Mutations in an antibody Fv designed against a stress-response A/B barrel protein

The target is a stress-response A/B barrel domain-containing protein from the Terrabacteria group.

Target sequence (residues cited without a prefix): MSGVTHVVLVQWNADGDRSAEADSLAREHLTKIEGVLSVQSGASVSTEGKEGDFDWMLVVEFRDRESLAAYLPHPSHEPVGQFIGAGSQHVVVFDIDQS

Starting Fv (heavy chain H: and light chain L:, each numbered sequentially): VH: QVQLVQSGAEVKKPGASVKVSCKASGYTFTNFDINWMRQAPGQGLEWMGWIDPDDGDTTYADKFQGRVTFTLDTSISTAYMELSRLRSDDTAVYYCARPLWGLRTIAYWGQGTLVTVSS VL: DVVMTQSPLSLPVTLGQPASISCRSSQSLYDEYLWNNLHWYLQKPGQSPQLLIYLANYRRSGVPDRFSGSGSGTDFTLKISRVEAEDVGVYYCMQSYQLPYTFGQGTKLEIK

Predicted complex (target, then binder):
């Protein structure tokens, strides 16, 4: 079975940078979801200057496509989704199959 | 605390138009579609359509196509629904609502706006 | 349009007893994301609808665990394990599989 990598990029709105609280919420809530293998997040450490105005990245690794499908509706995802929806100006999501 | 606050009740004559406002707070307005529903007195709910506040794209249920218009003022986080050529059977409570993050599931509702159409 | 049919339309219940509401769709609501696009709402007297259950069986945050949803495809059920006075109102199912989104006729739950 092929795992799935789920990447989220967030630009925070004018109310301020919420990265530290987002890190805490993601680790607290998303690790409880069945089929989530790992949760990583943080600000860019790139020296290339190509972040495209994004402030924060979340990477979630899933066991399979079925685990990804159950992720967004899962009750433990709701606090994180609510937090991002309240504070973000732009969000990009990109999902790939692992080889 | 996500809130959707709608404009007050309206009384209209047949043939007139009505414009209902829906002011959003507690979240980034452009991140979520605004859905519109209505409910005639003592009746069930009816979906009218949505507007994407990021690009202004609209989708209307066929029943309302040509009579309803959804618009936005993103500078004040407000959505509008205008219904023209009103008939007595347009008497209803009109709701705006927003989905859950990442889903199309309608979850946060305004308080509703009663529009009464009578001669 | 997808037709949503609820039964019963009127549901008198004794406090503390279970209640069950059925919703049937005229076509399958199961999609390529493995979701059943069926949601349950409660409209208490004088209030806006509130989301209880989404995608057939996910309970919204803050909804008591006495509420549960089940079903797949075309047949769905909302259950209340022990009815409380605050559960009074009209229950609606709604499908978000296909435009236009459509609601069931409603089930009025009353305490007898």
């Amino acid at each position: 079975m092929s795992g799935v990598t789920h990447v989220v990029l967030v630009q925070w709105n004018a109310d301020g940078d919420r990265s530290a609280e987002a890190d805490s919420l993601a680790r607290e809530h998303l690790t409880k979801i069945e089929g989530v293998l790992s949760v990583q997040s943080g600000a860019s450490v790139s020296t290339e200057g190509k972040e495209g105005d994004f402030d924060w990245m979340l990477v979630v690794e899933f066991r399979d496509r079925e685990s990804l499908a159950a992720y967004l509706p899962h009750p433990s995802h709701e606090p994180v989704g609510q937090f991002i929806g309240a504070g973000s100006q732009h969000v990009v999501v990109f999902d790939i199959d692992q080889s | 605390q996500v809130q959707l606050v709608q404009s007050g009740a309206e009384v209209k004559k047949p043939g007139a138009s009505v414009k209902v406002s829906c002011k959003a707070s507690g979240y980034t307005f452009t991140n979520f579609d605004i859905n519109w529903m209505r409910q005639a007195p003592g009746q069930g709910l009816e979906w009218m359509g949505w507007i994407d506040p990021d690009d202004g794209d609209t989708t209307y249920a066929d029943k309302f196509q040509g009579r309803v218009t959804f618009t936005l003022d993103t500078s004040i986080s407000t959505a509008y629904m205008e219904l023209s050529r009103l008939r007595s059977d347009d008497t209803a409570v009109y709701y705006c609502a927003r989905p859950l993050w990442g889903l199309r599931t309608i979850a946060y509702w305004g308080q509703g706006t009663l529009v009464t159409v009578s001669s | 349009d997808v037709v949503m049919t609820q039964s019963p339309l009127s549901l008198p219940v004794t406090l503390g007893q279970p209640a069950s509401i059925s919703c049937r769709s005229s076509q399958s609501l199961y999609d390529e994301y493995l979701w059943n696009n069926l949601h349950w709402y409660l409209q208490k007297p004088g209030q806006s609808p509130q989301l209880l259950i989404y995608l057939a069986n996910y309970r919204r945050s803050g909804v008591p665990d006495r509420f549960s949803g089940s079903g797949s495809g075309t047949d769905f059920t909302l259950k209340i394990s022990r009815v409380e006075a605050e559960d009074v109102g009209v229950y609606y199912c709604m499908q978000s599989y296909q435009l236009p989104y459509t609601f069931g006729q409603g089930t009025k739950l009353e305490i007898k």

All structures and binding effects described here are computed predictions rather than measurements.

The first candidate combines H:Tyr27Met in CDR-H1, H:Leu103Met in CDR-H3 and L:Tyr54His in the framework, and is predicted to strengthen binding over the starting design. H:Met103 reaches Leu72 as well as Pro73, while L:His54, like the tyrosine, rests against Pro73 and hydrogen-bonds to its backbone. H:Met27 stays peripheral, and L:Tyr58 trades contact with His74 for Ala70. These small shifts do not single out a cause. The candidate becomes the reference, the running best on which later candidates are built and judged.

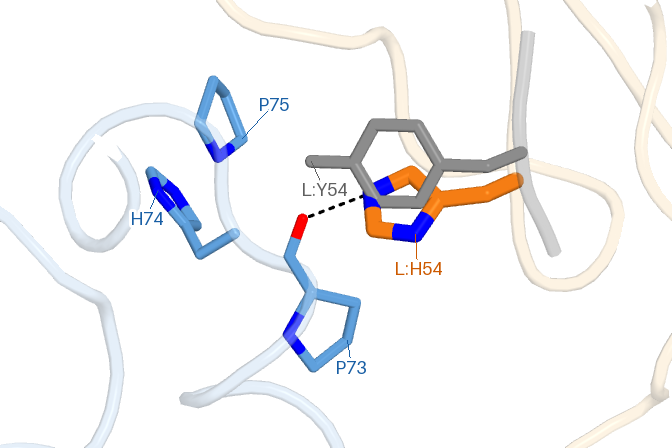
L:Tyr54His is shown beside Pro73, His74 and Pro75, with the old side chain gray, the new one orange and target residues blue. These views use one predicted model apiece and draw its polar contacts as dashes; the text follows the consensus of the predictions, so the two can differ.

With L:Tyr30Phe in CDR-L1 and L:Arg59Ser and L:Ser61Phe in CDR-L2, predicted affinity rises. L:Ser61 met only Glu78, whereas the phenylalanine keeps the backbone hydrogen bond to it and also lies against Pro75 and Pro79. H:Tyr108 gains a hydrogen bond to Glu78. Proline rings are good nonpolar partners for an aromatic side chain, and the other two mutated sites make little or no contact, so L:Phe61 is the likeliest contributor, although it is not isolated. All three mutations enter the reference.

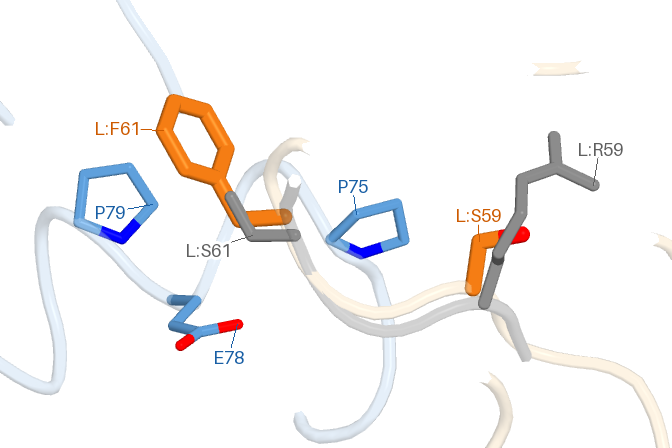
L:Ser61Phe and L:Arg59Ser are shown with Pro75, Glu78 and Pro79.

The combination of H:Asn31Arg in CDR-H1, H:Tyr108Arg in CDR-H3 and L:Phe61Val is expected to reduce affinity sharply. H:Asn31 hydrogen-bonded to Gly85 and Ser88; the arginine instead leans on Ser88 and bonds to the Gln89 backbone. H:Arg108 loses the tyrosine's hydrogen bonds to Glu78 and Gln82, and despite its charge forms no steady salt bridge. L:Val61 gives up Pro79 and the backbone bond to Glu78. Any of these losses could contribute.

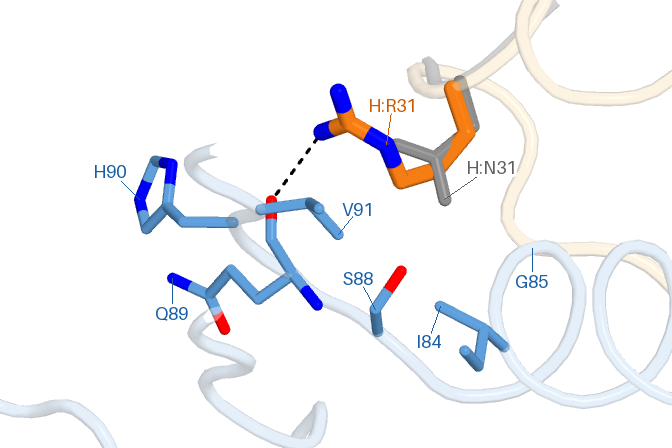
H:Asn31Arg is shown with Gly85, Ser88, Gln89 and their neighbors.

Pairing the reversion H:Met27Tyr with H:Thr28Asn in CDR-H1 is predicted to weaken binding. H:Thr28 sits against Ser88 and hydrogen-bonds to Asn13 and the backbones of Gly85, Ala86 and Ser88. Asparagine retains only the Gly85 and Ser88 bonds, suggesting that polarity alone cannot reproduce the threonine's fit. Either residue at H:27 merely grazes the target.

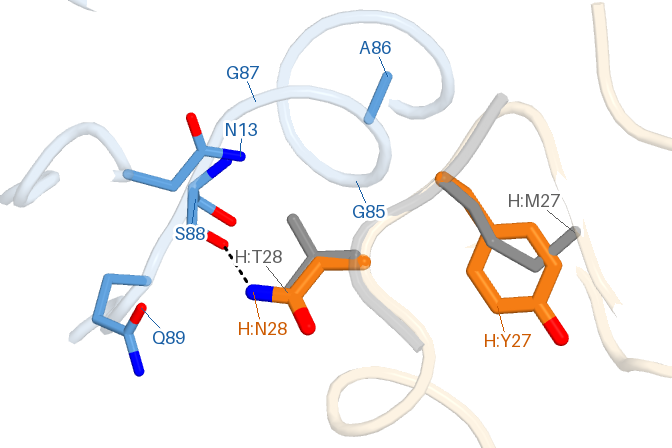
H:Thr28Asn and H:Met27Tyr are shown with Asn13 and the stretch from Gly85 to Gln89.

For H:Gly26Ile and H:Asn31Ser in CDR-H1 with H:Trp101Ser in CDR-H3, the predicted effect is strongly negative. The tryptophan spanned Gly81, Ile84, Gly85 and Val91, but serine reaches only Gly81. The glycines probably leave a shallow surface on the helix that suits a broad ring, and a new hydrogen bond to the Gly81 backbone appears to be poor compensation. H:Ser31 also loses the asparagine's hydrogen bonds, while H:Ile26 remains marginal.

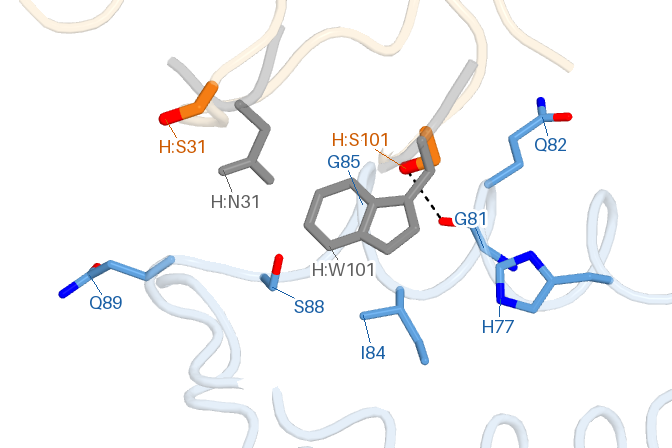
H:Trp101Ser and H:Asn31Ser are shown with Gly81, Ile84, Gly85 and Ser88.

When H:Gly26Ile is combined with H:Thr28Met and the CDR-L2 mutation L:Tyr58Leu, predicted affinity falls steeply. Methionine, which has no hydroxyl, exchanges the threonine's whole hydrogen-bond network for contact with Gln89. L:Leu58 keeps Pro73 but loses Ala70. Elsewhere, H:Trp101 parts from Ile84 and L:Trp35 loses its bond to the Ala69 backbone, so the disturbance seems to spread beyond the mutated sites.

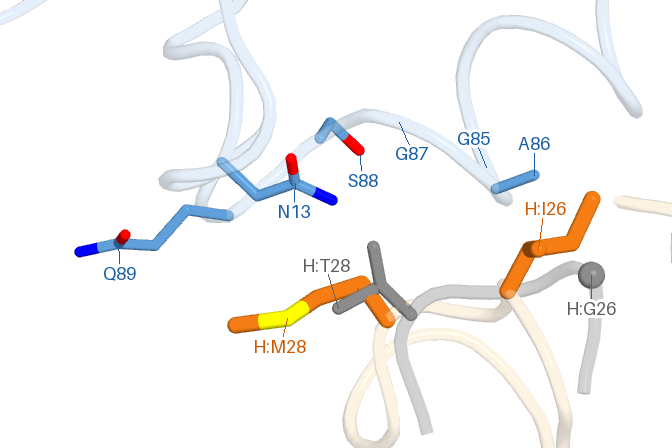
H:Thr28Met and H:Gly26Ile are shown with Asn13, Ala86, Ser88 and Gln89.

The reversions H:Met103Leu and L:Ser59Arg leave predicted affinity essentially unchanged. Leucine here covers Leu72 and Pro73 just as methionine does, and L:59 stays at the fringe near Pro75. This suggests that neither site drove the earlier gains. The reference keeps H:Met103 and L:Ser59.

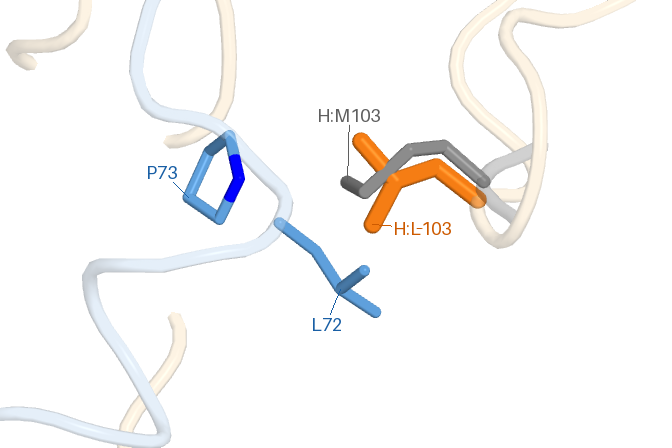
H:Met103Leu is shown with Leu72 and Pro73.

A candidate carrying H:Tyr108His and L:Tyr58Ile is expected to reduce affinity. Histidine makes no lasting contact, probably because it is too short to reach Glu78 and Gln82 as the tyrosine does. L:Ile58, like leucine before it, holds Pro73 but not Ala70. The two effects cannot be separated.

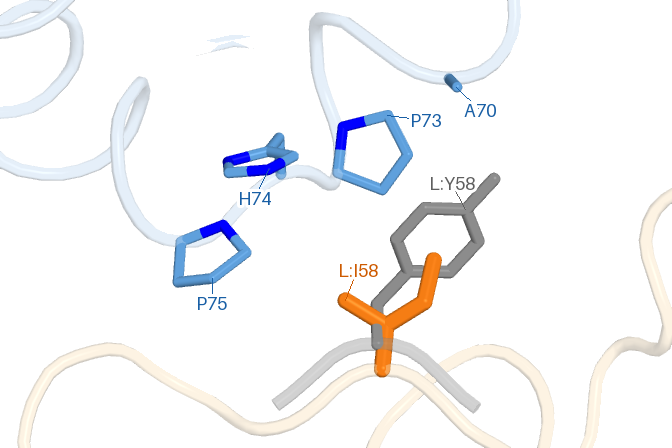
L:Tyr58Ile is shown with Ala70, Pro73, His74 and Pro75.

Together, H:Thr28Tyr, L:Tyr58Trp and the CDR-L2 mutation L:Arg60Thr are predicted to weaken binding greatly. H:Tyr28 lies against Asn13 and Gln89 but keeps only the main-chain hydrogen bond with Gly85. Removing L:Arg60 breaks its salt bridge with Glu78, which also loses contact with H:Leu100 and its bond to H:Tyr108. L:Trp58 extends onto His74 and Pro75, yet the added surface apparently cannot replace the lost polar interactions.

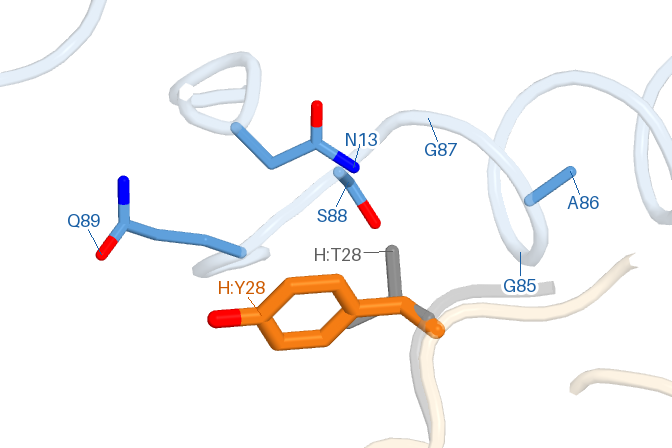
H:Thr28Tyr is shown with Asn13, Gly85, Ser88 and Gln89.

With H:Met27Trp, H:Trp101Ser and L:Phe61His, predicted affinity falls far below that of the reference. H:Ser101 again abandons Ile84, Gly85 and Val91, this time with H:Asn31 intact, which supports a role for the large ring at H:101. L:His61 stays against Glu78 and Pro79 but swaps packing with Pro75 for a hydrogen bond to its backbone. Even tryptophan at H:27 hardly reaches the target.

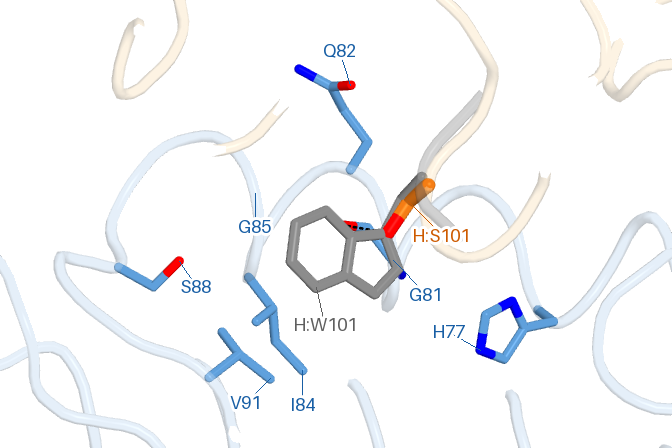
H:Trp101Ser is shown with Gly81, Ile84, Gly85 and Val91.

The next candidate joins L:Trp35Tyr in CDR-L1 to the reversions L:His54Tyr and L:Phe61Ser, and the predicted effect is strongly negative. L:Tyr35 preserves the bond to the Ala69 backbone and adds packing against Ala69 and Pro73, and L:Tyr54 keeps the histidine's contacts. The clearest loss is at L:Ser61, which retains only its backbone bond to Glu78. H:Leu100 and H:Tyr108 also lose their hold on Glu78, so the phenylalanine may help to seat this region.

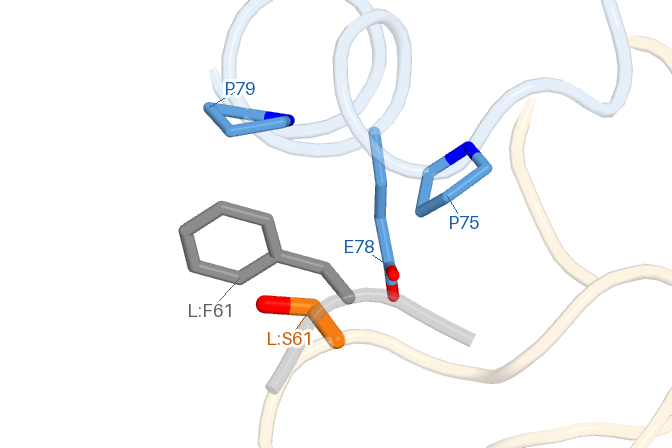
L:Phe61Ser is shown with Pro75, Glu78 and Pro79.

Introducing H:Leu100Lys in CDR-H3 with H:Tyr108Phe and L:Tyr58Phe is expected to reduce affinity severely. The complex cannot be modelled reliably, so there are no new contacts to explain the result. In the reference, H:Leu100 rests against Glu78, H:Tyr108 bonds to Glu78 and Gln82, and L:Tyr58 meets Ala70 and Pro73. Losing the H:Tyr108 hydroxyl is one possible cause.

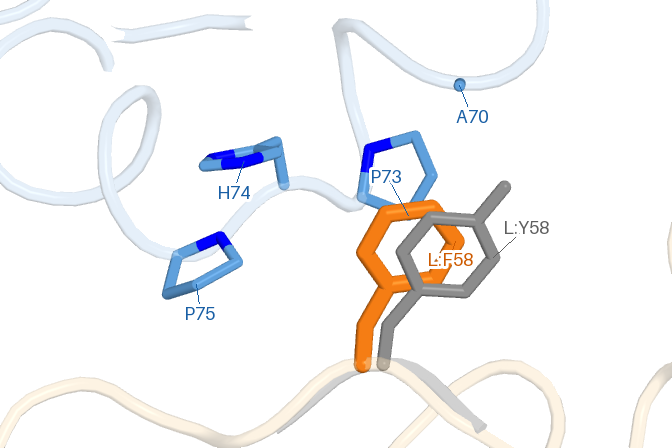
L:Tyr58Phe, laid onto the pose of the reference, is shown with Ala70, Pro73, His74 and Pro75.

For H:Thr28Phe, L:Trp35Val and L:Ser59Leu, predicted affinity falls sharply. H:Phe28 touches Asn13, Ser88 and Gln89, but its side chain cannot supply the threonine's hydrogen bonds. The small L:Val35 loses the bond to Ala69 and makes no steady contact in its place, while L:Leu59 remains peripheral. The first two changes are the more plausible causes.

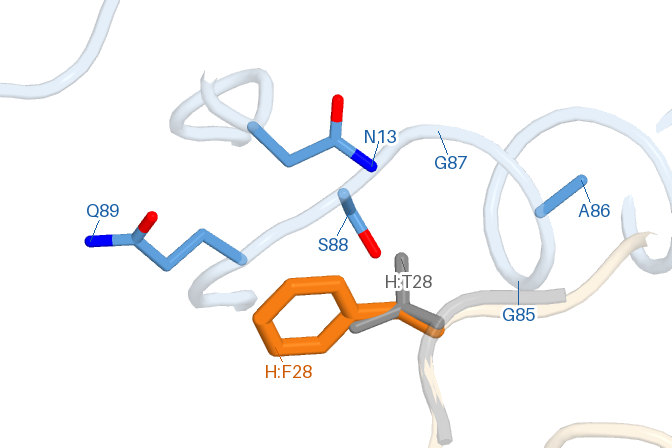
H:Thr28Phe is shown with Asn13, Gly85, Ser88 and Gln89.

The set H:Met27Tyr, H:Met103Ile and L:His54Tyr is predicted to weaken binding greatly. No dependable binding geometry emerges, so contacts cannot account for the outcome. The candidate alters all three sites changed in the first, including two that meet Pro73, which hints that the combination matters without showing which member does.

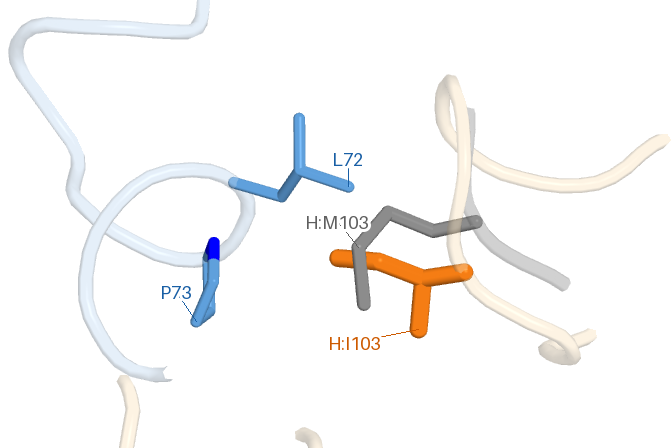
H:Met103Ile is shown with Leu72 and Pro73.

With H:Gly26Phe and H:Thr28Ser, the predicted effect is negative. H:Phe26 only brushes Ala86, as the glycine did. H:Ser28 keeps a hydroxyl yet loses the hydrogen-bond network. The threonine's methyl group may therefore both pack against Ser88 and hold the hydroxyl in a useful orientation.

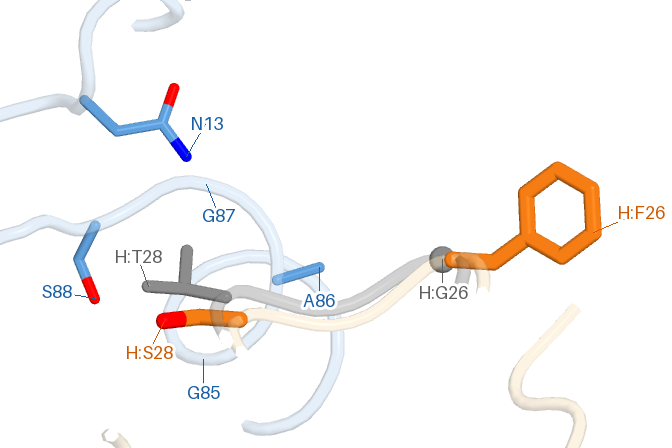
H:Thr28Ser and H:Gly26Phe are shown with Asn13, Gly85, Ala86 and Ser88.

Combining H:Met103Ile, L:Arg60Ala and L:Phe61Ser is expected to reduce affinity by a wide margin. Isoleucine still covers Leu72 and Pro73. Alanine, however, removes the salt bridge to Glu78, and serine leaves Pro75 and Pro79 without their aromatic partner, so the contacts point mainly to CDR-L2.

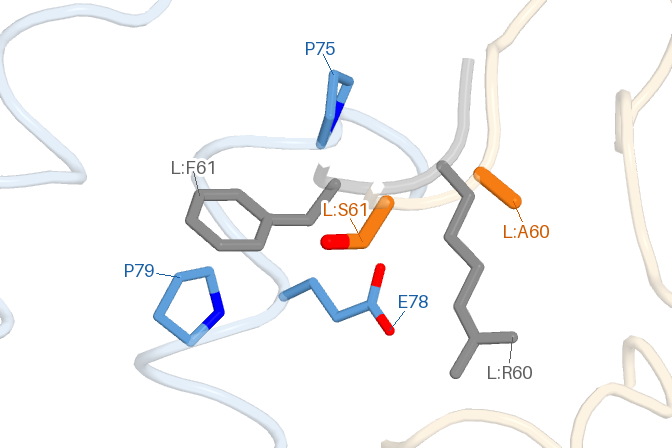
L:Phe61Ser and L:Arg60Ala are shown with Pro75, Glu78 and Pro79.

When only L:His54Tyr and L:Phe61Ser are made, predicted affinity falls steeply. L:Tyr54 engages Pro73 as the histidine does, but L:Ser61 scarcely reaches Glu78, and H:Leu100 and H:Tyr108 again disengage from that residue. L:Tyr58 also loses Ala70. These two reversions thus suffice for a large predicted loss without any change at L:35, and the missing phenylalanine is the more visible explanation.

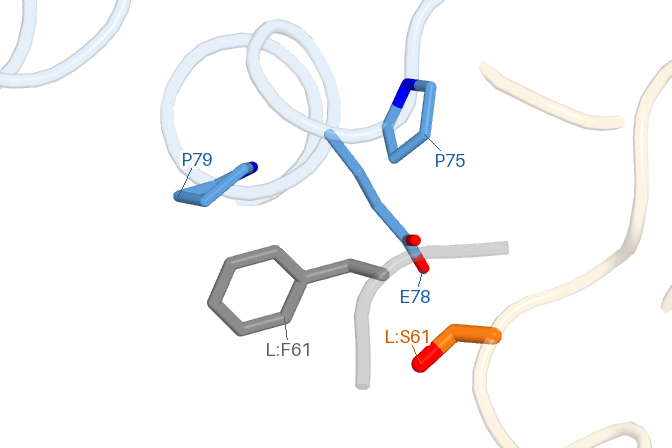
L:Phe61Ser is shown beside Pro75, Glu78 and Pro79.

A candidate carrying L:Trp35Phe and the CDR-L3 mutation L:Ser96Asp is expected to enhance affinity. Phenylalanine gives up the tryptophan's bond to the Ala69 backbone and settles against Pro73. L:Phe61 gains contact with His29, and the main-chain bond of H:Thr28 moves from Gly85 to Ala86. The smaller ring may allow a closer fit, but an indirect effect of L:Asp96, which like the serine has no steady target contact, cannot be excluded. Both mutations enter the reference.

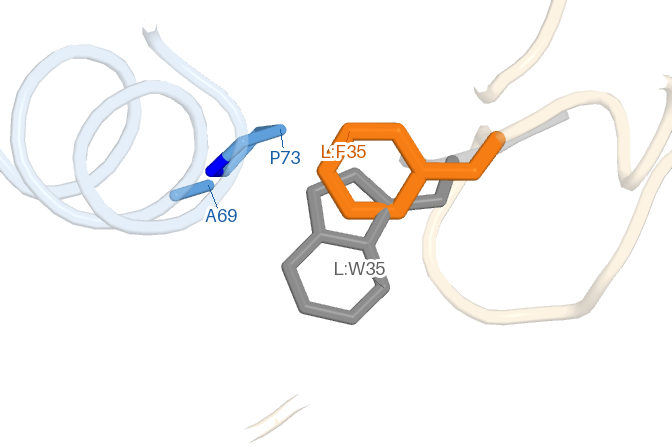
L:Trp35Phe is shown with Ala69 and Pro73.

This reference is the best design overall, with a confidently modelled interface and a predicted affinity far above that of the start. It carries H:Tyr27Met, H:Leu103Met, L:Tyr30Phe, L:Trp35Phe, L:Tyr54His, L:Arg59Ser, L:Ser61Phe and L:Ser96Asp.

Final Fv: VH: QVQLVQSGAEVKKPGASVKVSCKASGMTFTNFDINWMRQAPGQGLEWMGWIDPDDGDTTYADKFQGRVTFTLDTSISTAYMELSRLRSDDTAVYYCARPLWGMRTIAYWGQGTLVTVSS VL: DVVMTQSPLSLPVTLGQPASISCRSSQSLFDEYLFNNLHWYLQKPGQSPQLLIHLANYSRFGVPDRFSGSGSGTDFTLKISRVEAEDVGVYYCMQDYQLPYTFGQGTKLEIK

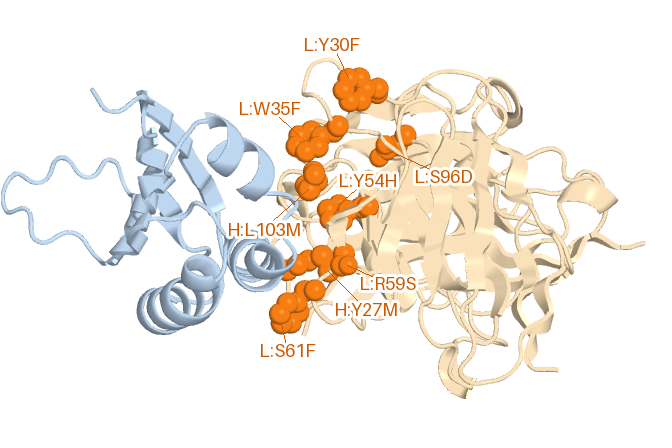
The whole final complex is shown with the target pale blue, the binder pale orange and the side chains that differ from the start as orange spheres.

The predictions favor a binder that engages three neighboring patches, although every candidate carries several mutations and individual roles remain inferences. Along Gly81 to Val91, they favor the broad ring of H:Trp101 alongside the compact hydrogen-bonding side chains of H:Thr28 and H:Asn31. Around Glu78, they favor a salt bridge from L:Arg60, a hydrogen bond from H:Tyr108, nonpolar contact from H:Leu100 and the ring of L:Phe61 against Pro75 and Pro79. Around Pro73, they favor a largely nonpolar and aromatic cluster of L:Phe35, L:His54, L:Leu55 and L:Tyr58, with methionine or leucine at H:103. They disfavor replacing H:Thr28 with either bulkier or similar polar residues, shrinking H:Trp101 or L:Phe61, placing aliphatic residues at L:58, and removing the polar partners of Glu78.